Client: A tryptophan sits amid the helices and loops of this site. The target is a helicase-associated domain-containing protein from Arthrobacter, possibly just one domain of it.

Target sequence: MVDEATRTRARRADLSWKRHLEDLAAFHAHYGRTPSSIRPVNAGEERLARWWHRQLVAAGRQLLTAEQACLLDNLFSPNAMDDLAAC

Starting minibinder, 74 residues: DDDDDDDEEELAIWRMMQRAMDKEREKMVAEAIEAAKKSSSASAAAISALIAEILRRIDRRMYRYYVRYNKLRA

Structure prediction before any mutation:
Amino acid sequence: MVDEATRTRARRADLSWKRHLEDLAAFHAHYGRTPSSIRPVNAGEERLARWWHRQLVAAGRQLLTAEQACLLDNLFSPNAMDDLAAC
Amino acid sequence: DDDDDDDEEELAIWRMMQRAMDKEREKMVAEAIEAAKKSSSASAAAISALIAEILRRIDRRMYRYYVRYNKLRA
């Protein structure tokens, strides 16, 4: 049995995940690369790089939802924002 | 779980790949610029579009490689 608190946490987690993906897409559009922790332009890039790394690990271990995996796969398409909406 | 981003061995491997990708980006961009200079007919917009496509392909390849690397380790 799933209660309301559990559903609310799941929805908030999904919204947080999608916000990070939007930040990643914006970073990639602006800089032409994924965020890196080697020479980050600021602490925001470093935090985003760690989040991105966690998503890559999770994707390899099949821990992402089908929607999340689709959104990541489309990140690097020529029409990334349009393709993200198609998922 | 919560400690995935604190795994120092995984981060070291990831950072090594990031450094290699930085070097590859620098090389491929320089080669594209040199090829465009030889063309003499390439516009600044065409050169920028080529560079953007090269960078996107490098990022996609690294993404697919690292995801597969982690799948094989799982």
């Amino acid at each position: 049995m799933v209660d309301e608190a559990t559903r609310t946490r799941a929805r908030r987690a999904d919204l947080s995940w999608k916000r990070h993906l939007e930040d990643l897409a914006a970073f990639h559009a602006h800089y032409g690369r994924t965020p890196s922790s080697i020479r980050p332009v600021n602490a925001g890039e470093e935090r985003l790089a760690r989040w991105w790394h966690r998503q890559l690990v999770a994707a390899g271990r099949q821990l992402l939802t089908a929607e999340q995996a689709c959104l990541l796969d489309n990140l690097f398409s020529p029409n990334a924002m349009d393709d993200l909406a198609a998922c | 779980d919560d400690d995935d981003d604190d795994d120092e061995e995984e981060l070291a491997i990831w950072r090594m790949m990031q450094r290699a990708m930085d070097k590859e980006r620098e090389k491929m961009v320089a080669e594209a610029i040199e090829a465009a200079k030889k063309s003499s007919s390439a516009s600044a917009a065409a050169i920028s579009a080529l560079i953007a496509e090269i960078l996107r392909r490098i990022d996609r390849r690294m993404y697919r490689y690292y995801v597969r690397y982690n799948k094989l380790r799982a």

Consultant: That is the target's Trp52, and both binder helices reach it. All structures and outcomes here come from computer prediction, with nothing measured experimentally. Each mutant alters the binder and is judged against the incumbent, the best design so far.

Client: Take tryptophan in place of Arg15, glutamate in place of Gln18, glutamine in place of Asp59 and methionine in place of Tyr66. Arg15 and Gln18, on the first helix, hydrogen-bond to the target's Ser37. On the second, Asp59 bonds to its His28 and Tyr66 to its His53.

Consultant: This mutant is predicted to destabilize the complex greatly, leaving no reliable pose. Several polar contacts are disturbed together, so no single change can be blamed.

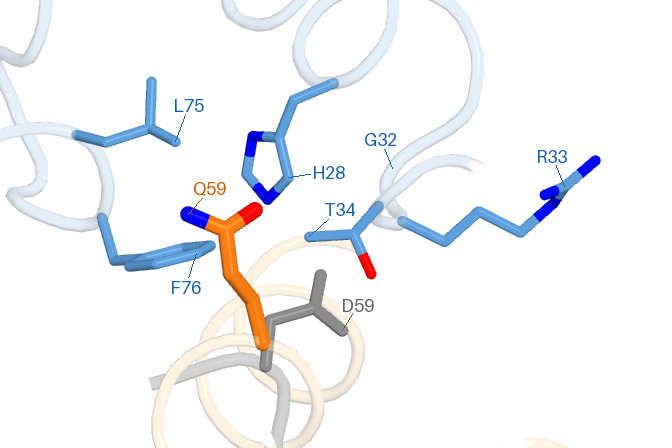
Glutamine in place of Asp59, overlaid on the earlier pose near His28, Thr34 and Phe76, with old side chains gray, new ones orange and target residues blue. Each close-up shows one of several predicted models, with close polar atoms joined by dashes; the text counts only contacts that most of the models share.

Client: What about just phenylalanine in place of Asp59? Besides bonding to His28, the aspartate lies against the target's Arg33, Thr34 and Phe76.

Consultant: That alone is expected to hurt badly, and the binder's placement becomes uncertain. A bulky ring cannot keep the hydrogen bond and probably crowds a spot suited to a short, polar side chain.

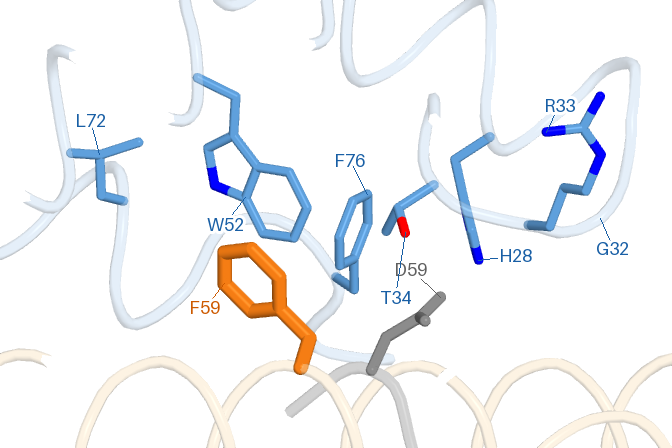
Phenylalanine in place of Asp59, with the target's His28, Thr34 and Phe76.

Client: Now alanine in place of Asp6, glycine in place of Arg19, arginine in place of Tyr66 and aspartate in place of Asn70. Asp6 has no steady partner; the others touch the target's Ile38, His53 and Leu56, and Val57, respectively.

Consultant: The prediction is severe destabilization, with no dependable pose. Glycine may loosen the first helix, and the new charges may suit Leu56 and Val57 poorly.

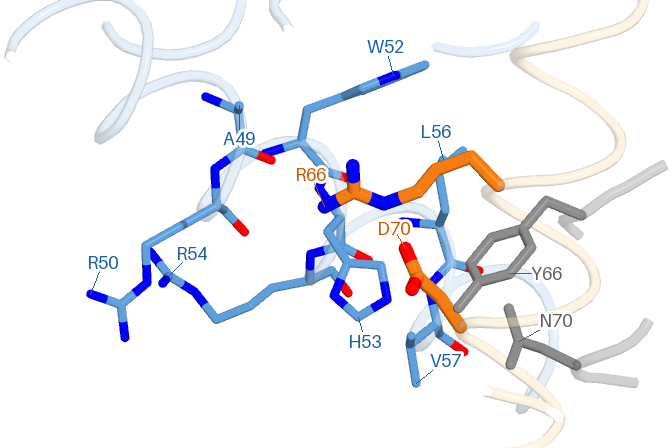
Arginine in place of Tyr66 and aspartate in place of Asn70, overlaid on the earlier pose by His53, Leu56 and Val57.

Client: And glycine in place of Arg19 with lysine in place of Arg56? Arg19 covers the target's Ile38, and Arg56 its loop at Phe76, Ser77 and Pro78.

Consultant: Expect this pair to hurt greatly; no clear arrangement emerges. Lysine keeps the charge but lacks arginine's flat end, while glycine removes a side chain entirely. Either could matter.

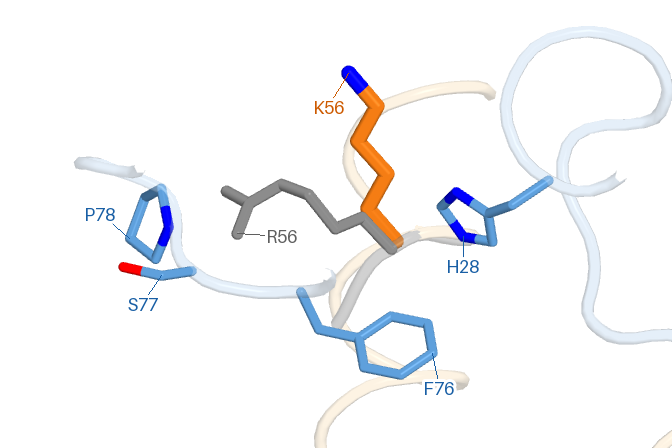
Lysine in place of Arg56, beside the target's Phe76, Ser77 and Pro78.

Client: How about glutamate in place of both Gln18 and Asp59, which bond to the target's Ser37 and His28?

Consultant: These are predicted to destabilize the complex sharply, without a trustworthy pose. Glutamate may be too long for position 59 despite its matching charge, though this pair cannot establish that.

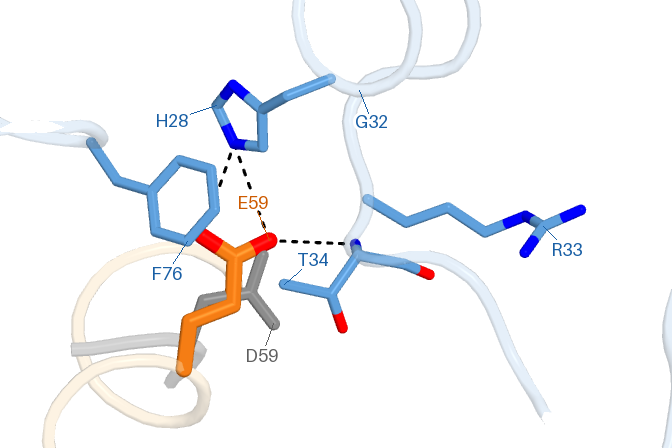
Glutamate in place of Asp59, near the target's His28, Arg33 and Thr34.

Client: Suppose we have glutamine in place of Arg56 and arginine in place of Asp59. Both originals touch the target's Phe76.

Consultant: The mutant is expected to hurt heavily, and its docking is unresolved. A long positive side chain near the target's Arg33 could be repelled. Size may matter too, since every replacement for Asp59 so far is larger.

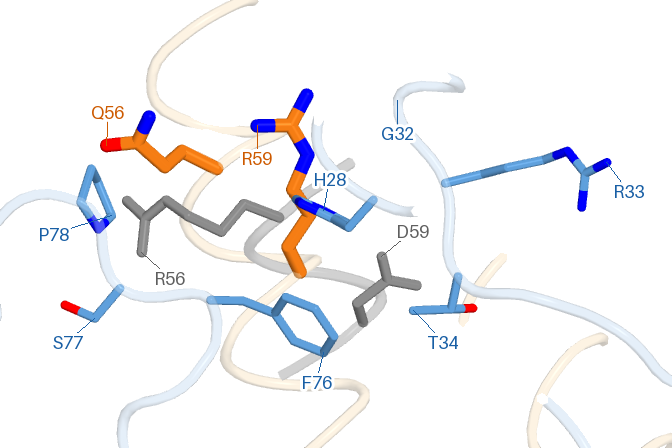
Arginine in place of Asp59 and glutamine in place of Arg56, with the target's His28, Arg33 and Phe76.

Client: What does glutamine in place of Arg15 do? The arginine bonds to the target's Ser37 and rests on Ile38.

Consultant: It is predicted to stabilize the complex, making this the incumbent. Gln15 keeps both contacts. The binder's Leu11 now reaches the target's His53, while its Trp14 leaves Trp52. Shedding positive charge near the target's Arg39 may be the benefit.

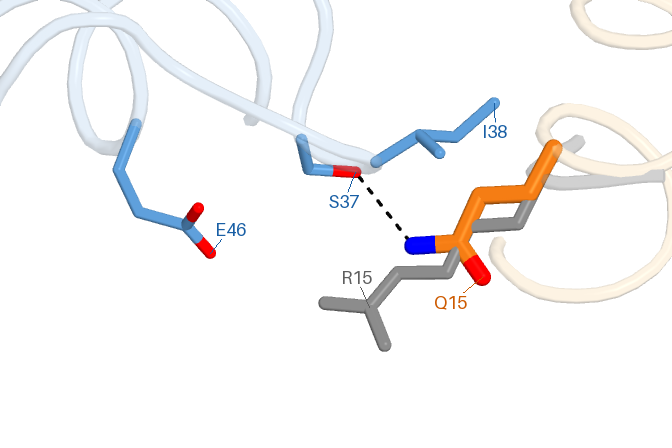
Glutamine in place of Arg15, beside the target's Ser37 and Ile38.

Client: Consider isoleucine in place of Val67, which sits against the target's Leu56 and Ala59.

Consultant: That is expected to hurt, so valine stays. Isoleucine touches the same residues, so the contacts offer no explanation; perhaps the extra carbon fits poorly.

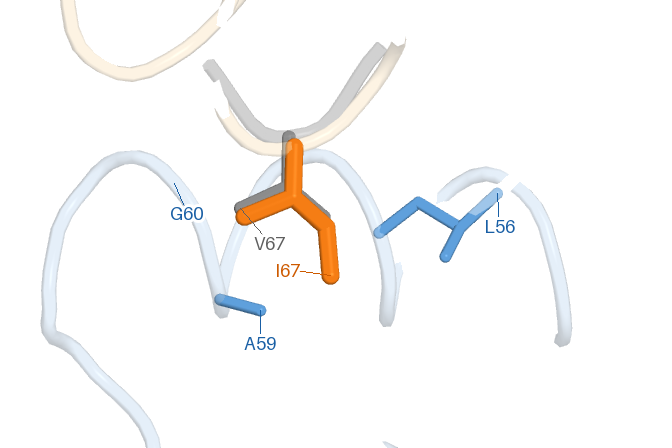
Isoleucine in place of Val67, with the target's Leu56, Ala59 and Gly60.

Client: Next, aspartate in place of Arg25 and tryptophan in place of Tyr66. Arg25 lies along the target's Arg33, and Tyr66 meets His53 and Leu56.

Consultant: Together they are predicted to destabilize the complex severely, with no settled pose. The larger ring may not fit, or aspartate may be too short to replace arginine's contact.

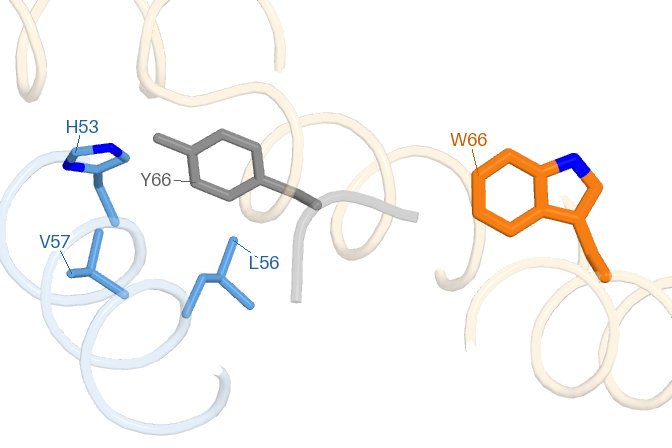
Tryptophan in place of Tyr66, overlaid on the earlier pose near His53, Leu56 and Val57.

Client: And glutamine in place of Asp6? In the current incumbent, this aspartate forms salt bridges with the target's Arg50 and Arg54.

Consultant: This change is expected to hurt and is dropped. Gln6 finds no lasting partner, and the binder's Leu11 and Arg56 slip off His53 and Pro78, although Trp14 regains Trp52. The negative charge probably helps hold this end of the helix.

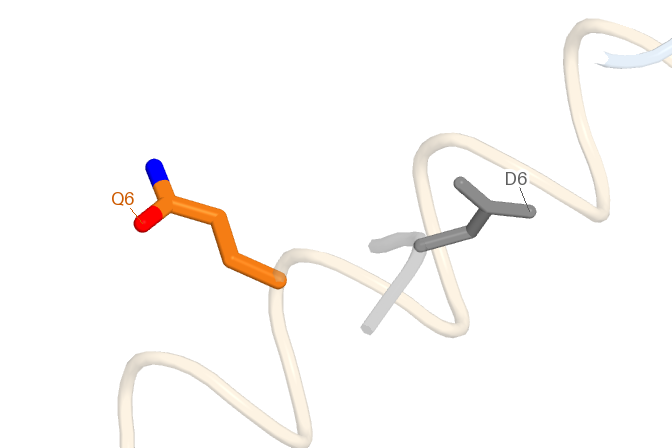
Glutamine in place of Asp6, with the old binder overlaid on the new pose and no target residue near enough to draw.

Client: What of asparagine in place of Glu10 with glutamate in place of Gln18? Glu10 contacts the target's His53 and Val57 and pairs with Arg61; Gln18 now touches only Ser36.

Consultant: The pair is predicted to stabilize the complex and becomes the incumbent. Asn10 retains only Val57, but Glu18 hydrogen-bonds to Ser37's side chain and backbone, and the binder's Asp22 pairs with Arg39. A better hold on that loop may outweigh the lost salt bridge. Glu18's presence here also points suspicion at position 59 in the earlier double-glutamate mutant.

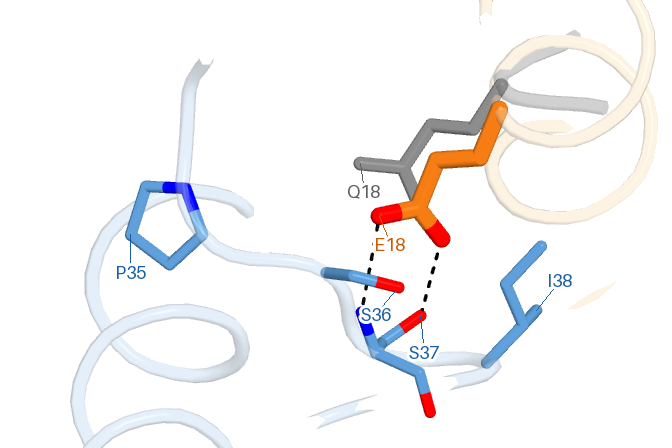
Glutamate in place of Gln18, by the target's Ser36, Ser37 and Ile38.

Client: Then phenylalanine in place of Met62 and glutamine in place of Ala74. Met62 has no stable target contact, and Ala74, at the binder's tip, only grazes the target's Arg61.

Consultant: These are expected to help, and both carry forward. Gln74 lies against Arg61, and the binder's Asp59 gains a hydrogen bond to Thr34's backbone. Phe62 still lacks a steady target partner, so any contribution from it is probably indirect.

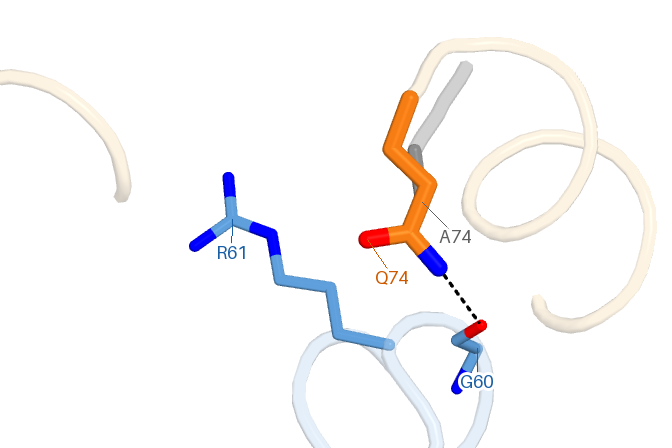
Glutamine in place of Ala74, with the target's Gly60 and Arg61.

Client: How do leucine in place of Tyr66 and serine in place of Asn70 fare? The originals cover the target's His53, Leu56 and Val57.

Consultant: They are predicted to destabilize the complex drastically, and no credible pose remains. Both are smaller, which may leave that stretch of target helix poorly covered.

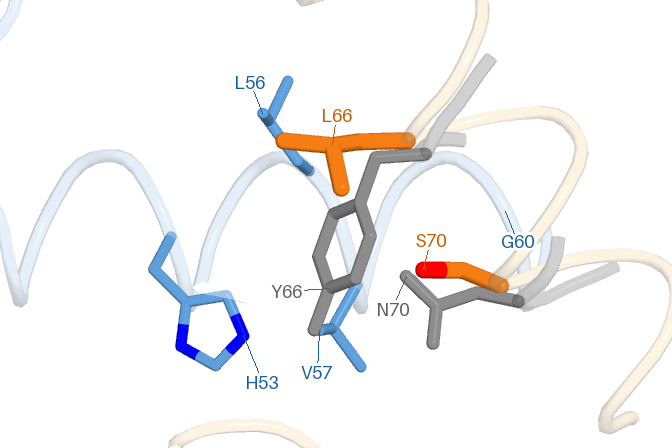
Leucine in place of Tyr66 and serine in place of Asn70, near the target's His53, Leu56 and Val57.

Client: Take aspartate in place of Asn10 and threonine in place of Lys71. Asn10 now just brushes the target's His53, Val57 and Arg61, while Lys71 rests on Gly60.

Consultant: The complex is predicted to be about as stable as before, so the incumbent stands. Asp10 pairs with Arg61, Thr71 bonds to Gly60's backbone, and the binder's Asp6 and Glu18 gain polar contacts. Its Tyr63, however, loses a bond to Asp73. Added polar contacts need not bring a net gain.

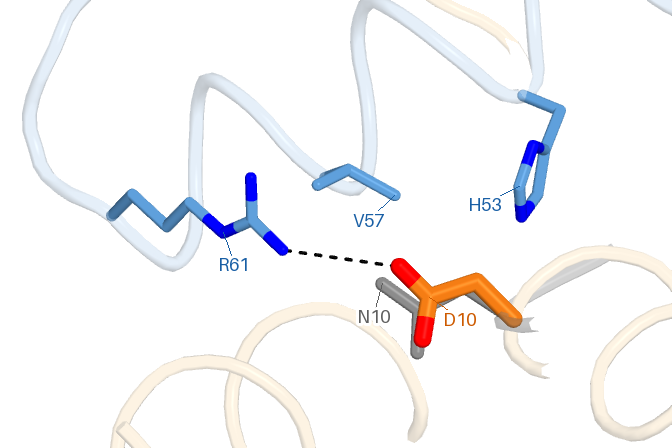
Aspartate in place of Asn10, with the target's His53, Val57 and Arg61.

Client: What about leucine in place of Glu18 and lysine in place of Tyr63? Glu18 bonds to the target's Ser37; Tyr63 bonds to Asp73 and nestles among Trp52, Leu56, Leu72 and Phe76.

Consultant: This is expected to hurt considerably, leaving the pose undetermined. Leucine's side chain cannot hydrogen-bond, and lysine would bring a charge into a largely hydrophobic pocket. Both are plausible causes.

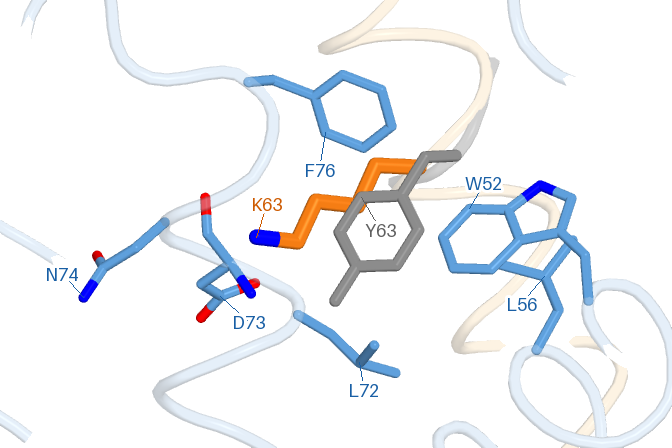
Lysine in place of Tyr63, overlaid on the earlier pose among Trp52, Leu56, Leu72 and Phe76.

Client: Now phenylalanine in place of Leu11, Trp14 and Tyr66, plus glutamine in place of Tyr63. Leu11 touches the target's His53, Trp14 and Tyr66 touch His53 and Leu56, and Tyr63 fills that pocket.

Consultant: The set is predicted to stabilize the complex and takes over as incumbent. All three phenylalanines meet His53, with Phe11 also reaching Ser37 and Arg50, Phe14 Trp52, and Phe66 Leu56. Gln63 hydrogen-bonds to Trp52 and Leu72's backbone. The binder's Asn10 now bonds to His53, and its Met17 and Met21 join in, though Asp59 loses its Thr34 bond and Glu18 leaves Ser36. The rings may fit better together, and Tyr66's hydroxyl appears dispensable here, but the credit cannot be divided.

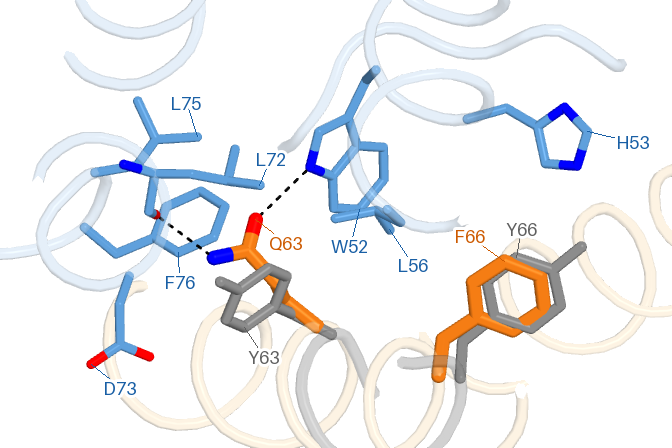
Glutamine in place of Tyr63 and phenylalanine in place of Tyr66, with the target's Trp52, His53, Leu56 and Leu72.

Client: And glutamate in place of Arg19, which leans on the target's Ile38?

Consultant: It is expected neither to help nor to hurt, so arginine stays. Glu19 keeps the Ile38 contact and adds a salt bridge to Arg39. A long side chain of either charge seems acceptable.

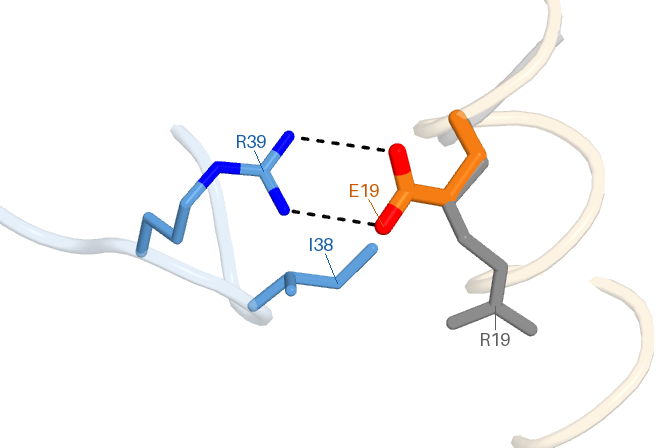
Glutamate in place of Arg19, beside the target's Ile38 and Arg39.

Client: Which design comes out best, and what does this target want?

Consultant: The mutant that brings in Gln63 is best, predicted to form a far more stable complex than the start.

Its sequence: DDDDDDDEENFAIFQMMERAMDKEREKMVAEAIEAAKKSSSASAAAISALIAEILRRIDRRFQRYFVRYNKLRQ

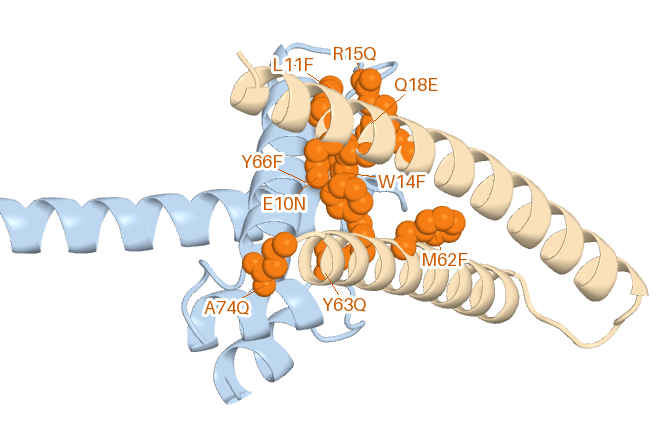
The final complex, with the target pale blue, the binder pale orange and side chains that differ from the start as orange spheres.

Consultant: The predictions favor phenylalanines at binder positions 11, 14 and 66 around the target's His53, together with a neutral glutamine at 63 bonding to Trp52. They favor a short aspartate at 59 facing His28, and valine at 67 against Leu56 and Ala59. The target's loop from Ser37 to Arg39 suits polar partners: glutamine at 15, glutamate at 18 and aspartate at 22. Aspartate at 6 is also worth keeping.

The clearest things to avoid are bulk at 59, isoleucine at 67 and loss of the charge at 6. Glycine at 19, replacements for Arg56 or Asn70, lysine at 63, and anything tried at 66 other than tyrosine or phenylalanine also look unfavorable, though that evidence comes only from combined changes.